Engineer: The target is an immunity protein 63 domain-containing protein from Chloroflexota, possibly just one domain of it, and the binder is a 94-residue minibinder.

Target sequence: MMLTLSEIEARVNQLAQKIGAPQNILPTYGYSEQSARPHVEVSSVAYSYVIAERGQELSRYETFDLDELFYRIFADVTFELSIKYELTHRIKIQDSRSIHFQRQVELLSMLSPAWAERESQEHEEILKRYPFDDSASI

Starting binder: MDYFEELIELLSNDKDVKKEGNKYELEKKNVKIKAVTLGKNLIIISLKINGKEFFIYYVRHHDSYYGIVRDDDGERKLSRFEILELILEALESD

Predicted starting complex, target first:
């Protein structure tokens, strides 16, 4: 049984409060601002997490699983928070990922240890392909 | 086309942008660009256009890209359209 948009919004707000996420980096519900800000749609069979801009659908992630939906939302929310944290704590001669990868996992762990572990595994895969490189800094 | 690749092609194909390894630079009277890439995972861009400064962080995460910009008003998410428009404005300035 699918949650309503209002129920999804309430749960997202509860989780956002735990990590201090401001309202403007959370998705919208049932409509698109036609911007980089994602929105959530609900059908009888799926939850969708969508980015649309200038009349074009740029991405769509669909799942019937609430945990998957909230993970996808909060992987994005914590990623944005971690990047903003890194930008205010930048070390110009250091690969920025050394700071924001760690910060994102810390934030996710406040919501779900399972989400934090899952995101940490994504970081490990990225680092296998693109190892830390302090020259990729300005 | 991959949005990251589109951005890199824009920088690489401009005749006035100097490339050295993973770094790109342009400096004109009213425009300054510095960018650095890390494969197809990350590009960091420092822009100055007519006295306005932008710091852009464009990064692959999962199957998507996130563009975050810092300017005088703070940090906000930008779409790929907005990032490309900023870069084009900088490249077209004299």
């Amino acid at each position: 049984m699918m949650l309503t948009l209002s129920e999804i919004e309430a749960r997202v707000n509860q989780l956002a409060q735990k990590i201090g996420a401001p309202q403007n980096i959370l998705p919208t519900y049932g409509y698109s601002e036609q911007s980089a800000r994602p929105h959530v749609e609900v059908s009888s069979v799926a939850y969708s997490y969508v980015i649309a801009e200038r009349g074009q659908e740029l991405s769509r992630y669909e799942t019937f699983d609430l945990d998957e939906l909230f993970y996808r939302i909060f992987a994005d929310v914590t990623f944005e928070l971690s990047i903003k944290y890194e930008l205010t704590h930048r070390i110009k001669i250091q690969d920025s990922r050394s700071i924001h990868f760690q910060r994102q996992v810390e934030l996710l762990s406040m919501l779900s240890p399972a989400w934090a572990e899952r995101e940490s595994q994504e970081h490990e895969e990225i680092l296998k392909r693109y190892p830390f490189d302090d020259s990729a800094s300005i | 086309m991959d949005y990251f690749e589109e951005l890199i092609e824009l920088l690489s194909n401009d005749k006035d942008v100097k490339k050295e390894g993973n770094k790109y630079e342009l400096e004109k009277k009213n425009v300054k660009i510095k960018a650095v890439t890390l494969g197809k995972n990350l590009i960091i861009i420092s822009l100055k256009i007519n006295g306005k400064e932008f710091f852009i962080y464009y990064v692959r995460h999962h199957d998507s890209y996130y563009g975050i910009v810092r300017d005088d008003d703070g940090e906000r998410k930008l779409s790929r359209f907005e990032i490309l428009e900023l870069i084009l404005e900088a490249l077209e300035s004299d």

What is the site like?

Analyst: It spans helices, strands and loops, mixing hydrophobic and charged side chains. All structures and affinity changes here come from computation, not measurement. Each mutant is compared with the parent sequence, the best design so far.

Engineer: Binder H62, in a loop, hydrogen-bonds to target E119 and rests against E122. What does H62L do?

Analyst: Predicted affinity decreases. Leucine touches target I126 instead, and probably suffers from having no polar group to offer the glutamates.

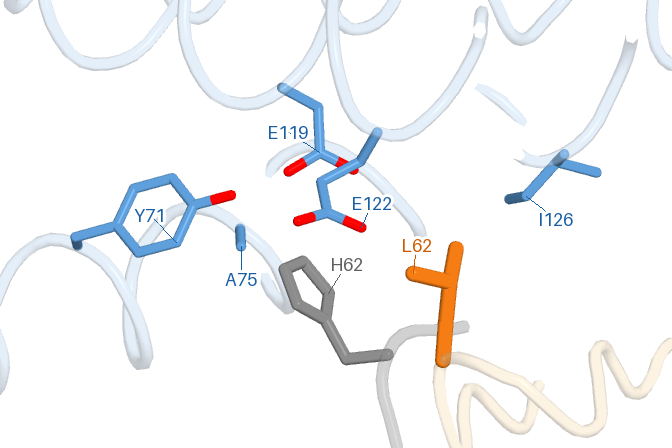
H62L near target E119, E122 and I126, with the old side chain gray, the new one orange and target residues blue. The close-ups each come from a single predicted structure, whose polar contacts are dashed; the text goes by what most predictions agree on, which may be fewer bonds.

Engineer: Next is K23E/I44T/R70P/E85A. On the target, the binder's K23 grazes S135 and S137, I44 packs against I138, R70 brushes L87 and T88, and E85 forms a salt bridge with R54.

Analyst: Predicted affinity decreases sharply, and no reliable binding pose emerges. Proline may disrupt its strand, while the other swaps remove hydrophobic surface and a charge pair, but their effects can't be separated.

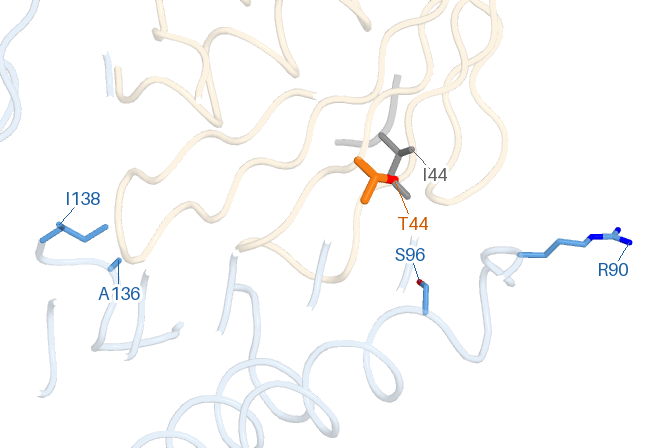
I44T beside target R90, S96, A136 and I138.

Engineer: And I68V, where the strand isoleucine just reaches target L87?

Analyst: Predicted affinity is essentially unchanged. Valine makes no lasting contact, so that light touch seems dispensable.

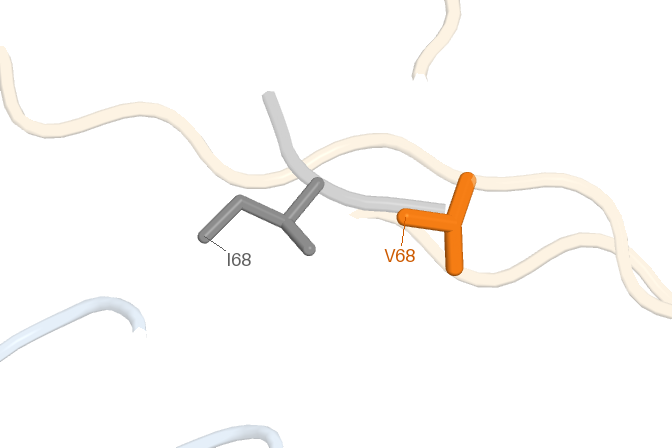
I68V, with the old binder overlaid on the new pose and no target residue close enough to draw.

Engineer: What about T37I/K77R? Binder T37 skims target A136, and K77 forms a salt bridge with target E80.

Analyst: There is a large decrease in predicted affinity. The pose shifts, I37 has no stable partner, and R77 hydrogen-bonds to the backbone of target A36 instead of pairing with E80. Binder E85 also loses target R54. The shift may be the cost, though this mutant can't show which swap causes it.

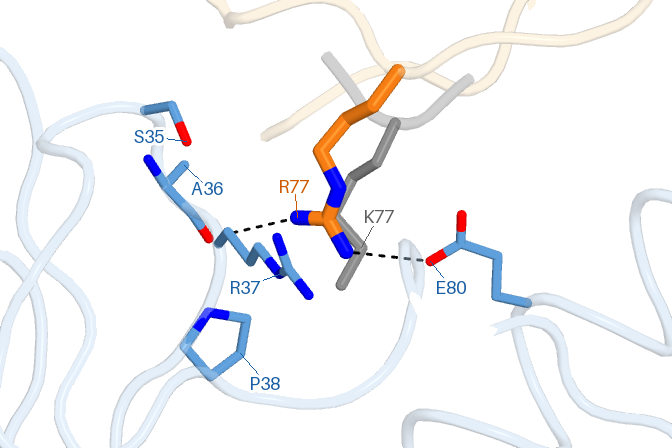
K77R among target A36, R37, P38 and E80.

Engineer: In Y57F/H62T, the strand tyrosine starts against target I83, and the histidine against target E119 and E122.

Analyst: Predicted affinity decreases. F57 contacts target F79, I83 and H100, while T62 bonds through its backbone to target R72. Leaving the glutamates is a plausible cause, as with H62L, but Y57F could contribute.

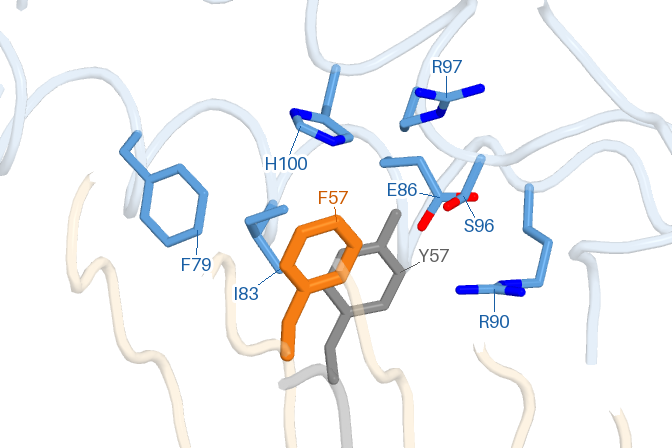
Y57F beside target F79, I83, E86 and H100.

Engineer: Binder F81, on a helix, lies against target E53, R54 and L58. How does F81T fare?

Analyst: It leaves predicted affinity about level. Threonine keeps the contact with target R54 and hydrogen-bonds to E53 through both side chain and backbone, perhaps making up for the lost ring.

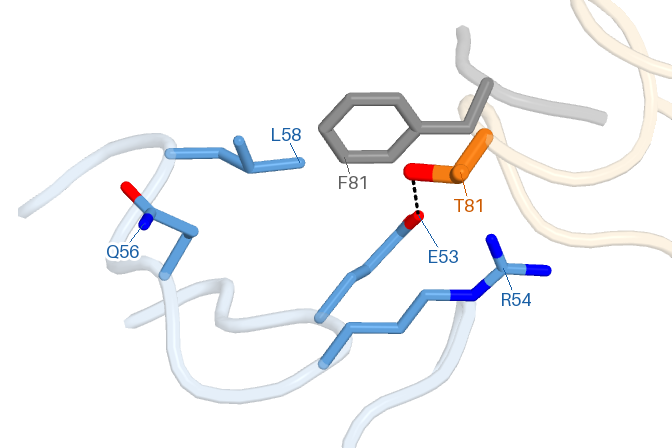
F81T beside target E53, R54 and L58.

Engineer: Now N22Q/R70E/E82K/E85M. Binder N22 lightly touches target A136, R70 target L87 and T88, and E82 target E53 and R54. Binder E85 has its salt bridge to R54.

Analyst: This mutant decreases predicted affinity. Of the new residues, only K82 keeps even a faint contact, with target E53, and binder F81 slips off target E53 and L58. The missing salt bridge may matter, but no swap is isolated.

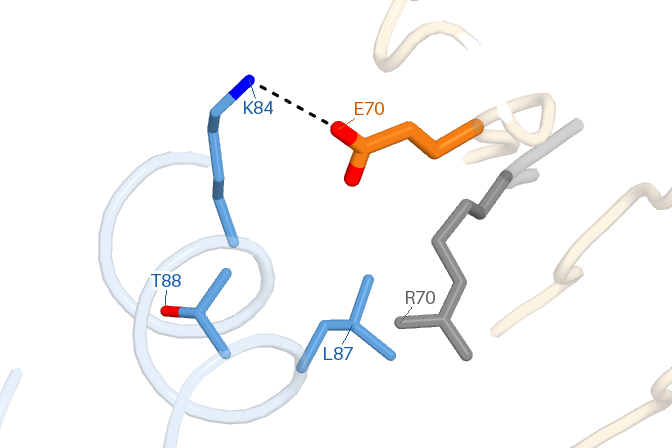
R70E near target K84, L87 and T88.

Engineer: What about N22D alone, at that loop position grazing target A136?

Analyst: Predicted affinity decreases. Aspartate has no persistent partner, and the contacts don't really explain the drop.

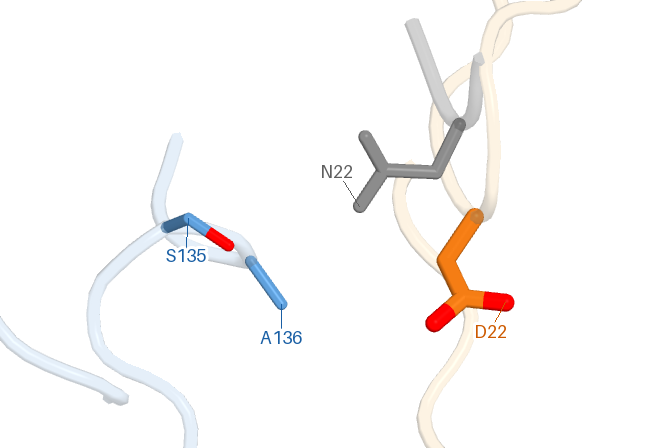
N22D near target S135 and A136.

Engineer: Binder L38 sits on a strand against target R97, Y130 and A136. Does L38V matter?

Analyst: Predicted affinity holds steady. Valine gives up target A136 but keeps R97 and Y130, so a smaller hydrophobic side chain appears sufficient.

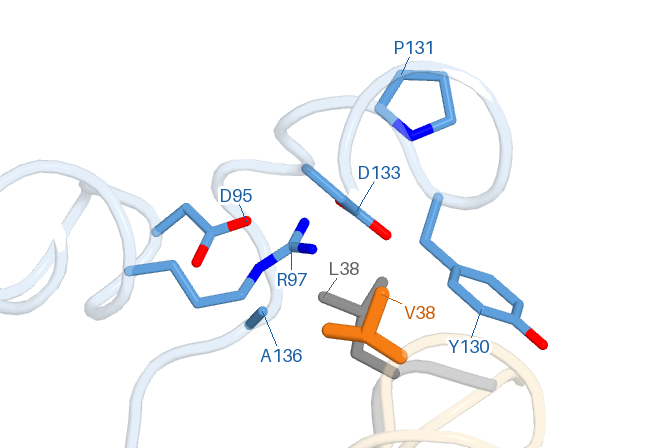
L38V among target D95, R97, Y130 and A136.

Engineer: And K23L, replacing the lysine that skims target S135 and S137?

Analyst: No real change in predicted affinity. Leucine finds no regular partner, suggesting the lysine contributes little in this parent sequence.

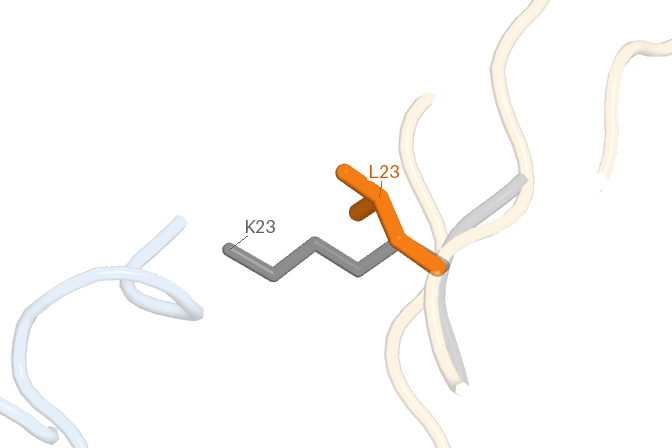
K23L, with the old binder overlaid on the new pose and no target residue close enough to draw.

Engineer: Binder I45 makes only glancing contact with target I138. What does I45V give?

Analyst: About the same predicted affinity. Valine keeps that contact, so the extra methyl group seems unnecessary.

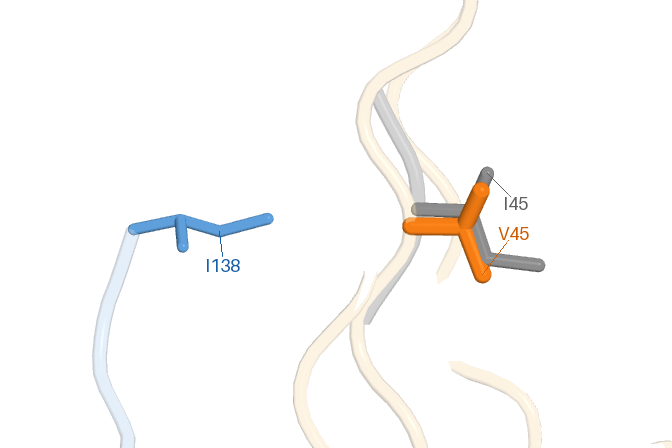
I45V near target I138.

Engineer: Next comes K77R alone, at the strand lysine paired with target E80.

Analyst: Predicted affinity increases, and this becomes the parent sequence. Arginine keeps the salt bridge and also packs against target A36 and P38, probably because its longer, flat-ended side chain can serve both patches. Binder L38, K40 and N41 gain contacts too. The earlier T37I/K77R loss therefore seems to come from T37I or from the combination.

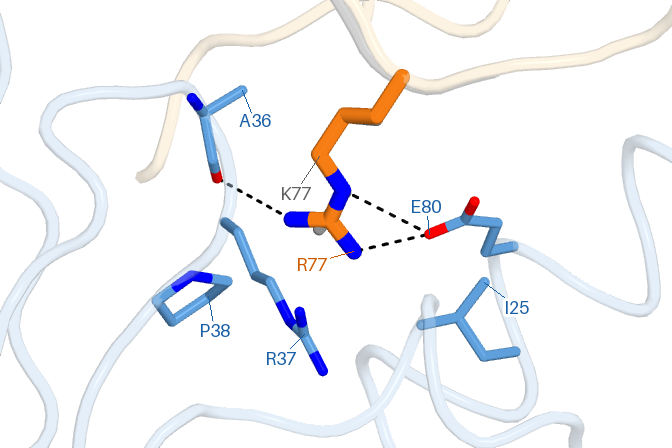
K77R among target I25, A36, P38 and E80.

Engineer: Then F55L/E75L. In this parent sequence, binder F55 contacts target L87, R90 and I138, and E75 lies against target K84.

Analyst: Predicted affinity increases, and both swaps join the parent sequence. L55 retains target L87 and R90, while L75 covers K84, L87 and T88. Binder H62 loses its bond to target E119. Leucine plausibly suits the target helix's exposed leucine and the hydrocarbon stem of its lysine, though the swaps share the credit.

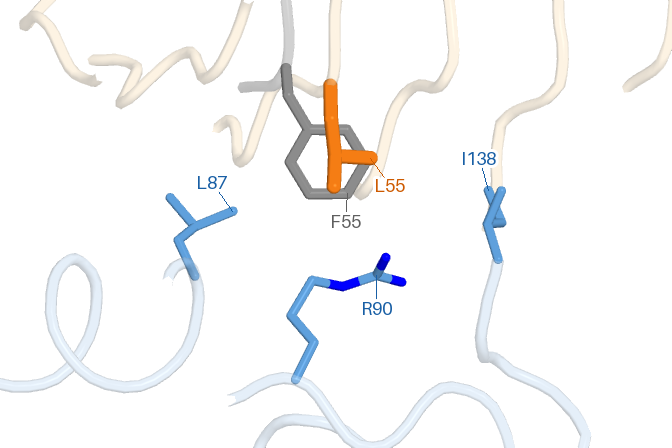
F55L beside target L87, R90 and I138.

Engineer: How about L55Y/S64R/R70P/R77L? Binder L55 rests on target L87 and R90, S64 grazes target A36 and I51, and R77 pairs with target E80. Binder R70 bonds to the backbone of target L87, close to the like-charged R90.

Analyst: A steep decrease in predicted affinity follows. Y55 adds packing on target I138 and a hydrogen bond to R90, and R64 pairs with target D76. But L77 keeps only target A36, and P70 has no stable contact. The lost E80 salt bridge and the strand proline, which cannot donate a backbone hydrogen bond, are the likeliest causes.

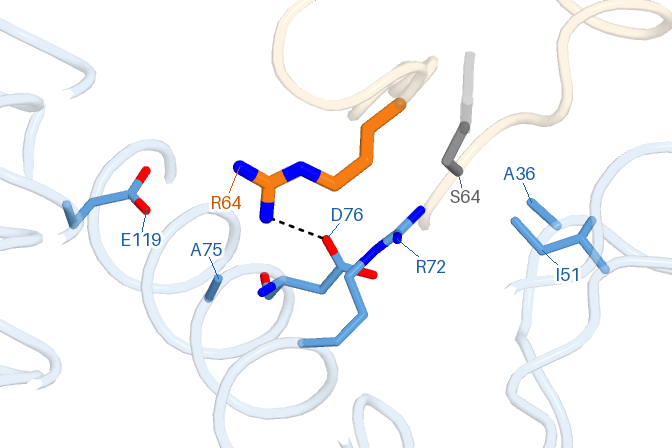
S64R among target A36, I51, R72 and D76.

Engineer: Binder G39, in a loop, hardly reaches target Y130. What happens with G39T?

Analyst: Predicted affinity stays much as it is. Threonine packs against target R97 and Y130, but binder L38 and Y57 shed contacts, which may cancel the gain.

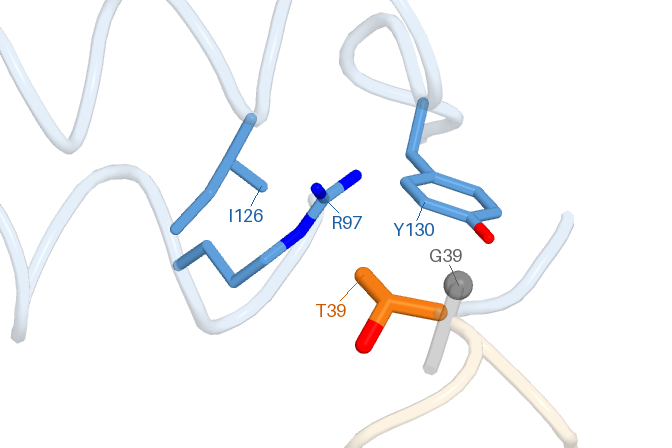
G39T near target R97, I126 and Y130.

Engineer: Take K34Y/R70A/R80Q/F81N. Binder K34 leans on target I138, R70 bonds to target L87's backbone, R80 forms a salt bridge with target E53, and F81 covers target E53 and R54.

Analyst: Here predicted affinity decreases. Y34 stays on target I138, A70 only brushes L87, Q80 moves to L58, and N81 hydrogen-bonds to E53. Losing a charge pair and some packing may explain it, without singling out one swap.

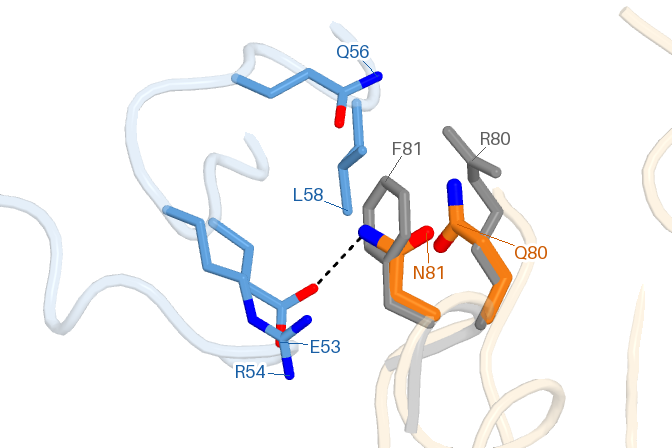
F81N and R80Q near target E53, R54 and L58, with the old binder overlaid on the new pose.

Engineer: And R76Y, at a strand position with no consistent target contact?

Analyst: Predicted affinity scarcely moves. Tyrosine finds no partner either, so the position probably lies outside the interface.

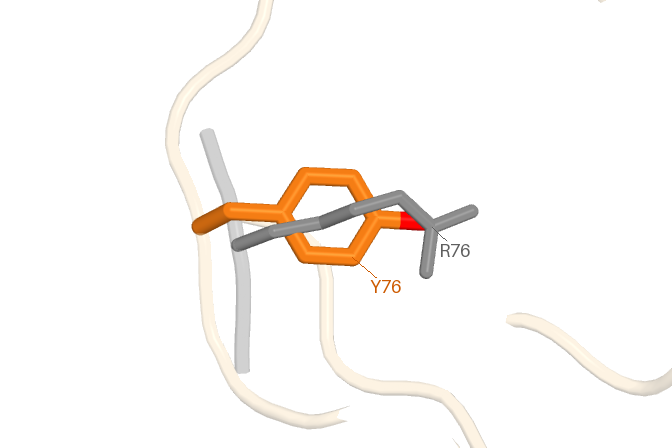
R76Y, with no target residue close enough to draw.

Engineer: What about I44L/H62K/R70L/F81Y? Binder I44 touches target I138, H62 now hydrogen-bonds to target D76, and F81 covers target E53 and R54. Binder R70 still bonds to target L87's backbone, near R90.

Analyst: Predicted affinity increases, and the whole set is kept. K62 forms salt bridges with target E119 and E122, hydrogen-bonds to Y71 and packs against R72. L70 lies on target K84 and L87, while L44 and Y81 keep their predecessors' partners. A positive charge beside the glutamates and one fewer near target R90 both make chemical sense, but neither is tested alone.

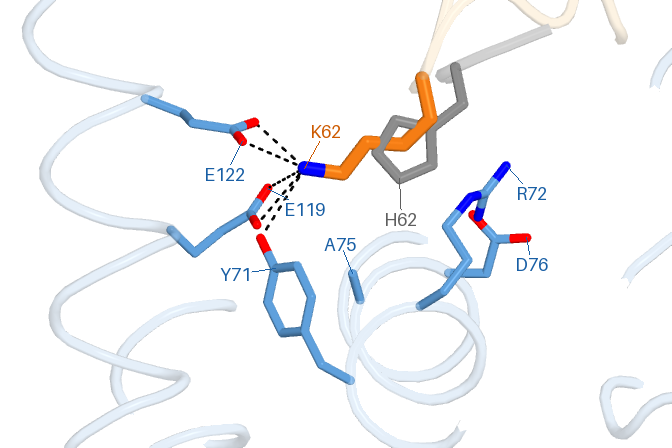
H62K among target Y71, R72, E119 and E122.

Engineer: Which design is best overall?

Analyst: That last mutant, carrying I44L/F55L/H62K/R70L/E75L/K77R/F81Y. Its predicted affinity is far above the starting binder's, and its interface is modelled with confidence.

Final binder: MDYFEELIELLSNDKDVKKEGNKYELEKKNVKIKAVTLGKNLILISLKINGKEFLIYYVRHKDSYYGIVLDDDGLRRLSRYEILELILEALESD

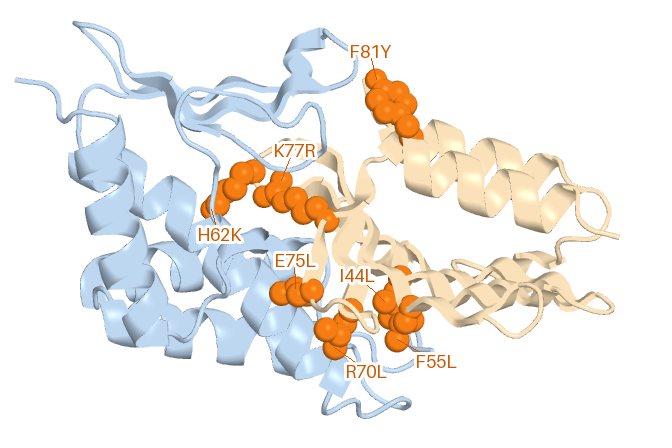
The final complex, with the target pale blue, the binder pale orange and side chains that differ from the start as orange spheres.

Engineer: So what does this target want from a binder?

Analyst: The predictions favor hydrophobic strand residues along the target helix bearing F79, I83, K84 and L87. The binder supplies L55, V59, I68, L70 and L75, plus Y57, which also hydrogen-bonds to target E86 and S96. Binder V36, L38 and L44 cover a neighboring patch around target R97, A136 and I138.

Around that core, they favor matched charges. Arginine at binder 77, pairing with target E80 and D76, has the clearest support, being the only gain from a single swap. Lysine at binder 62 suits target E119 and E122, and glutamate at binder 85 suits target R54. Binder 81 accepts an aromatic ring or threonine, and conservative trimming at 38, 45 and 68 is tolerated in the starting binder.

They disfavor leucine at binder 62 and aspartate at 22. With less certainty, since these come in groups, avoid proline at binder 70, isoleucine at 37, and swaps that remove the salt bridges at 77 or 85.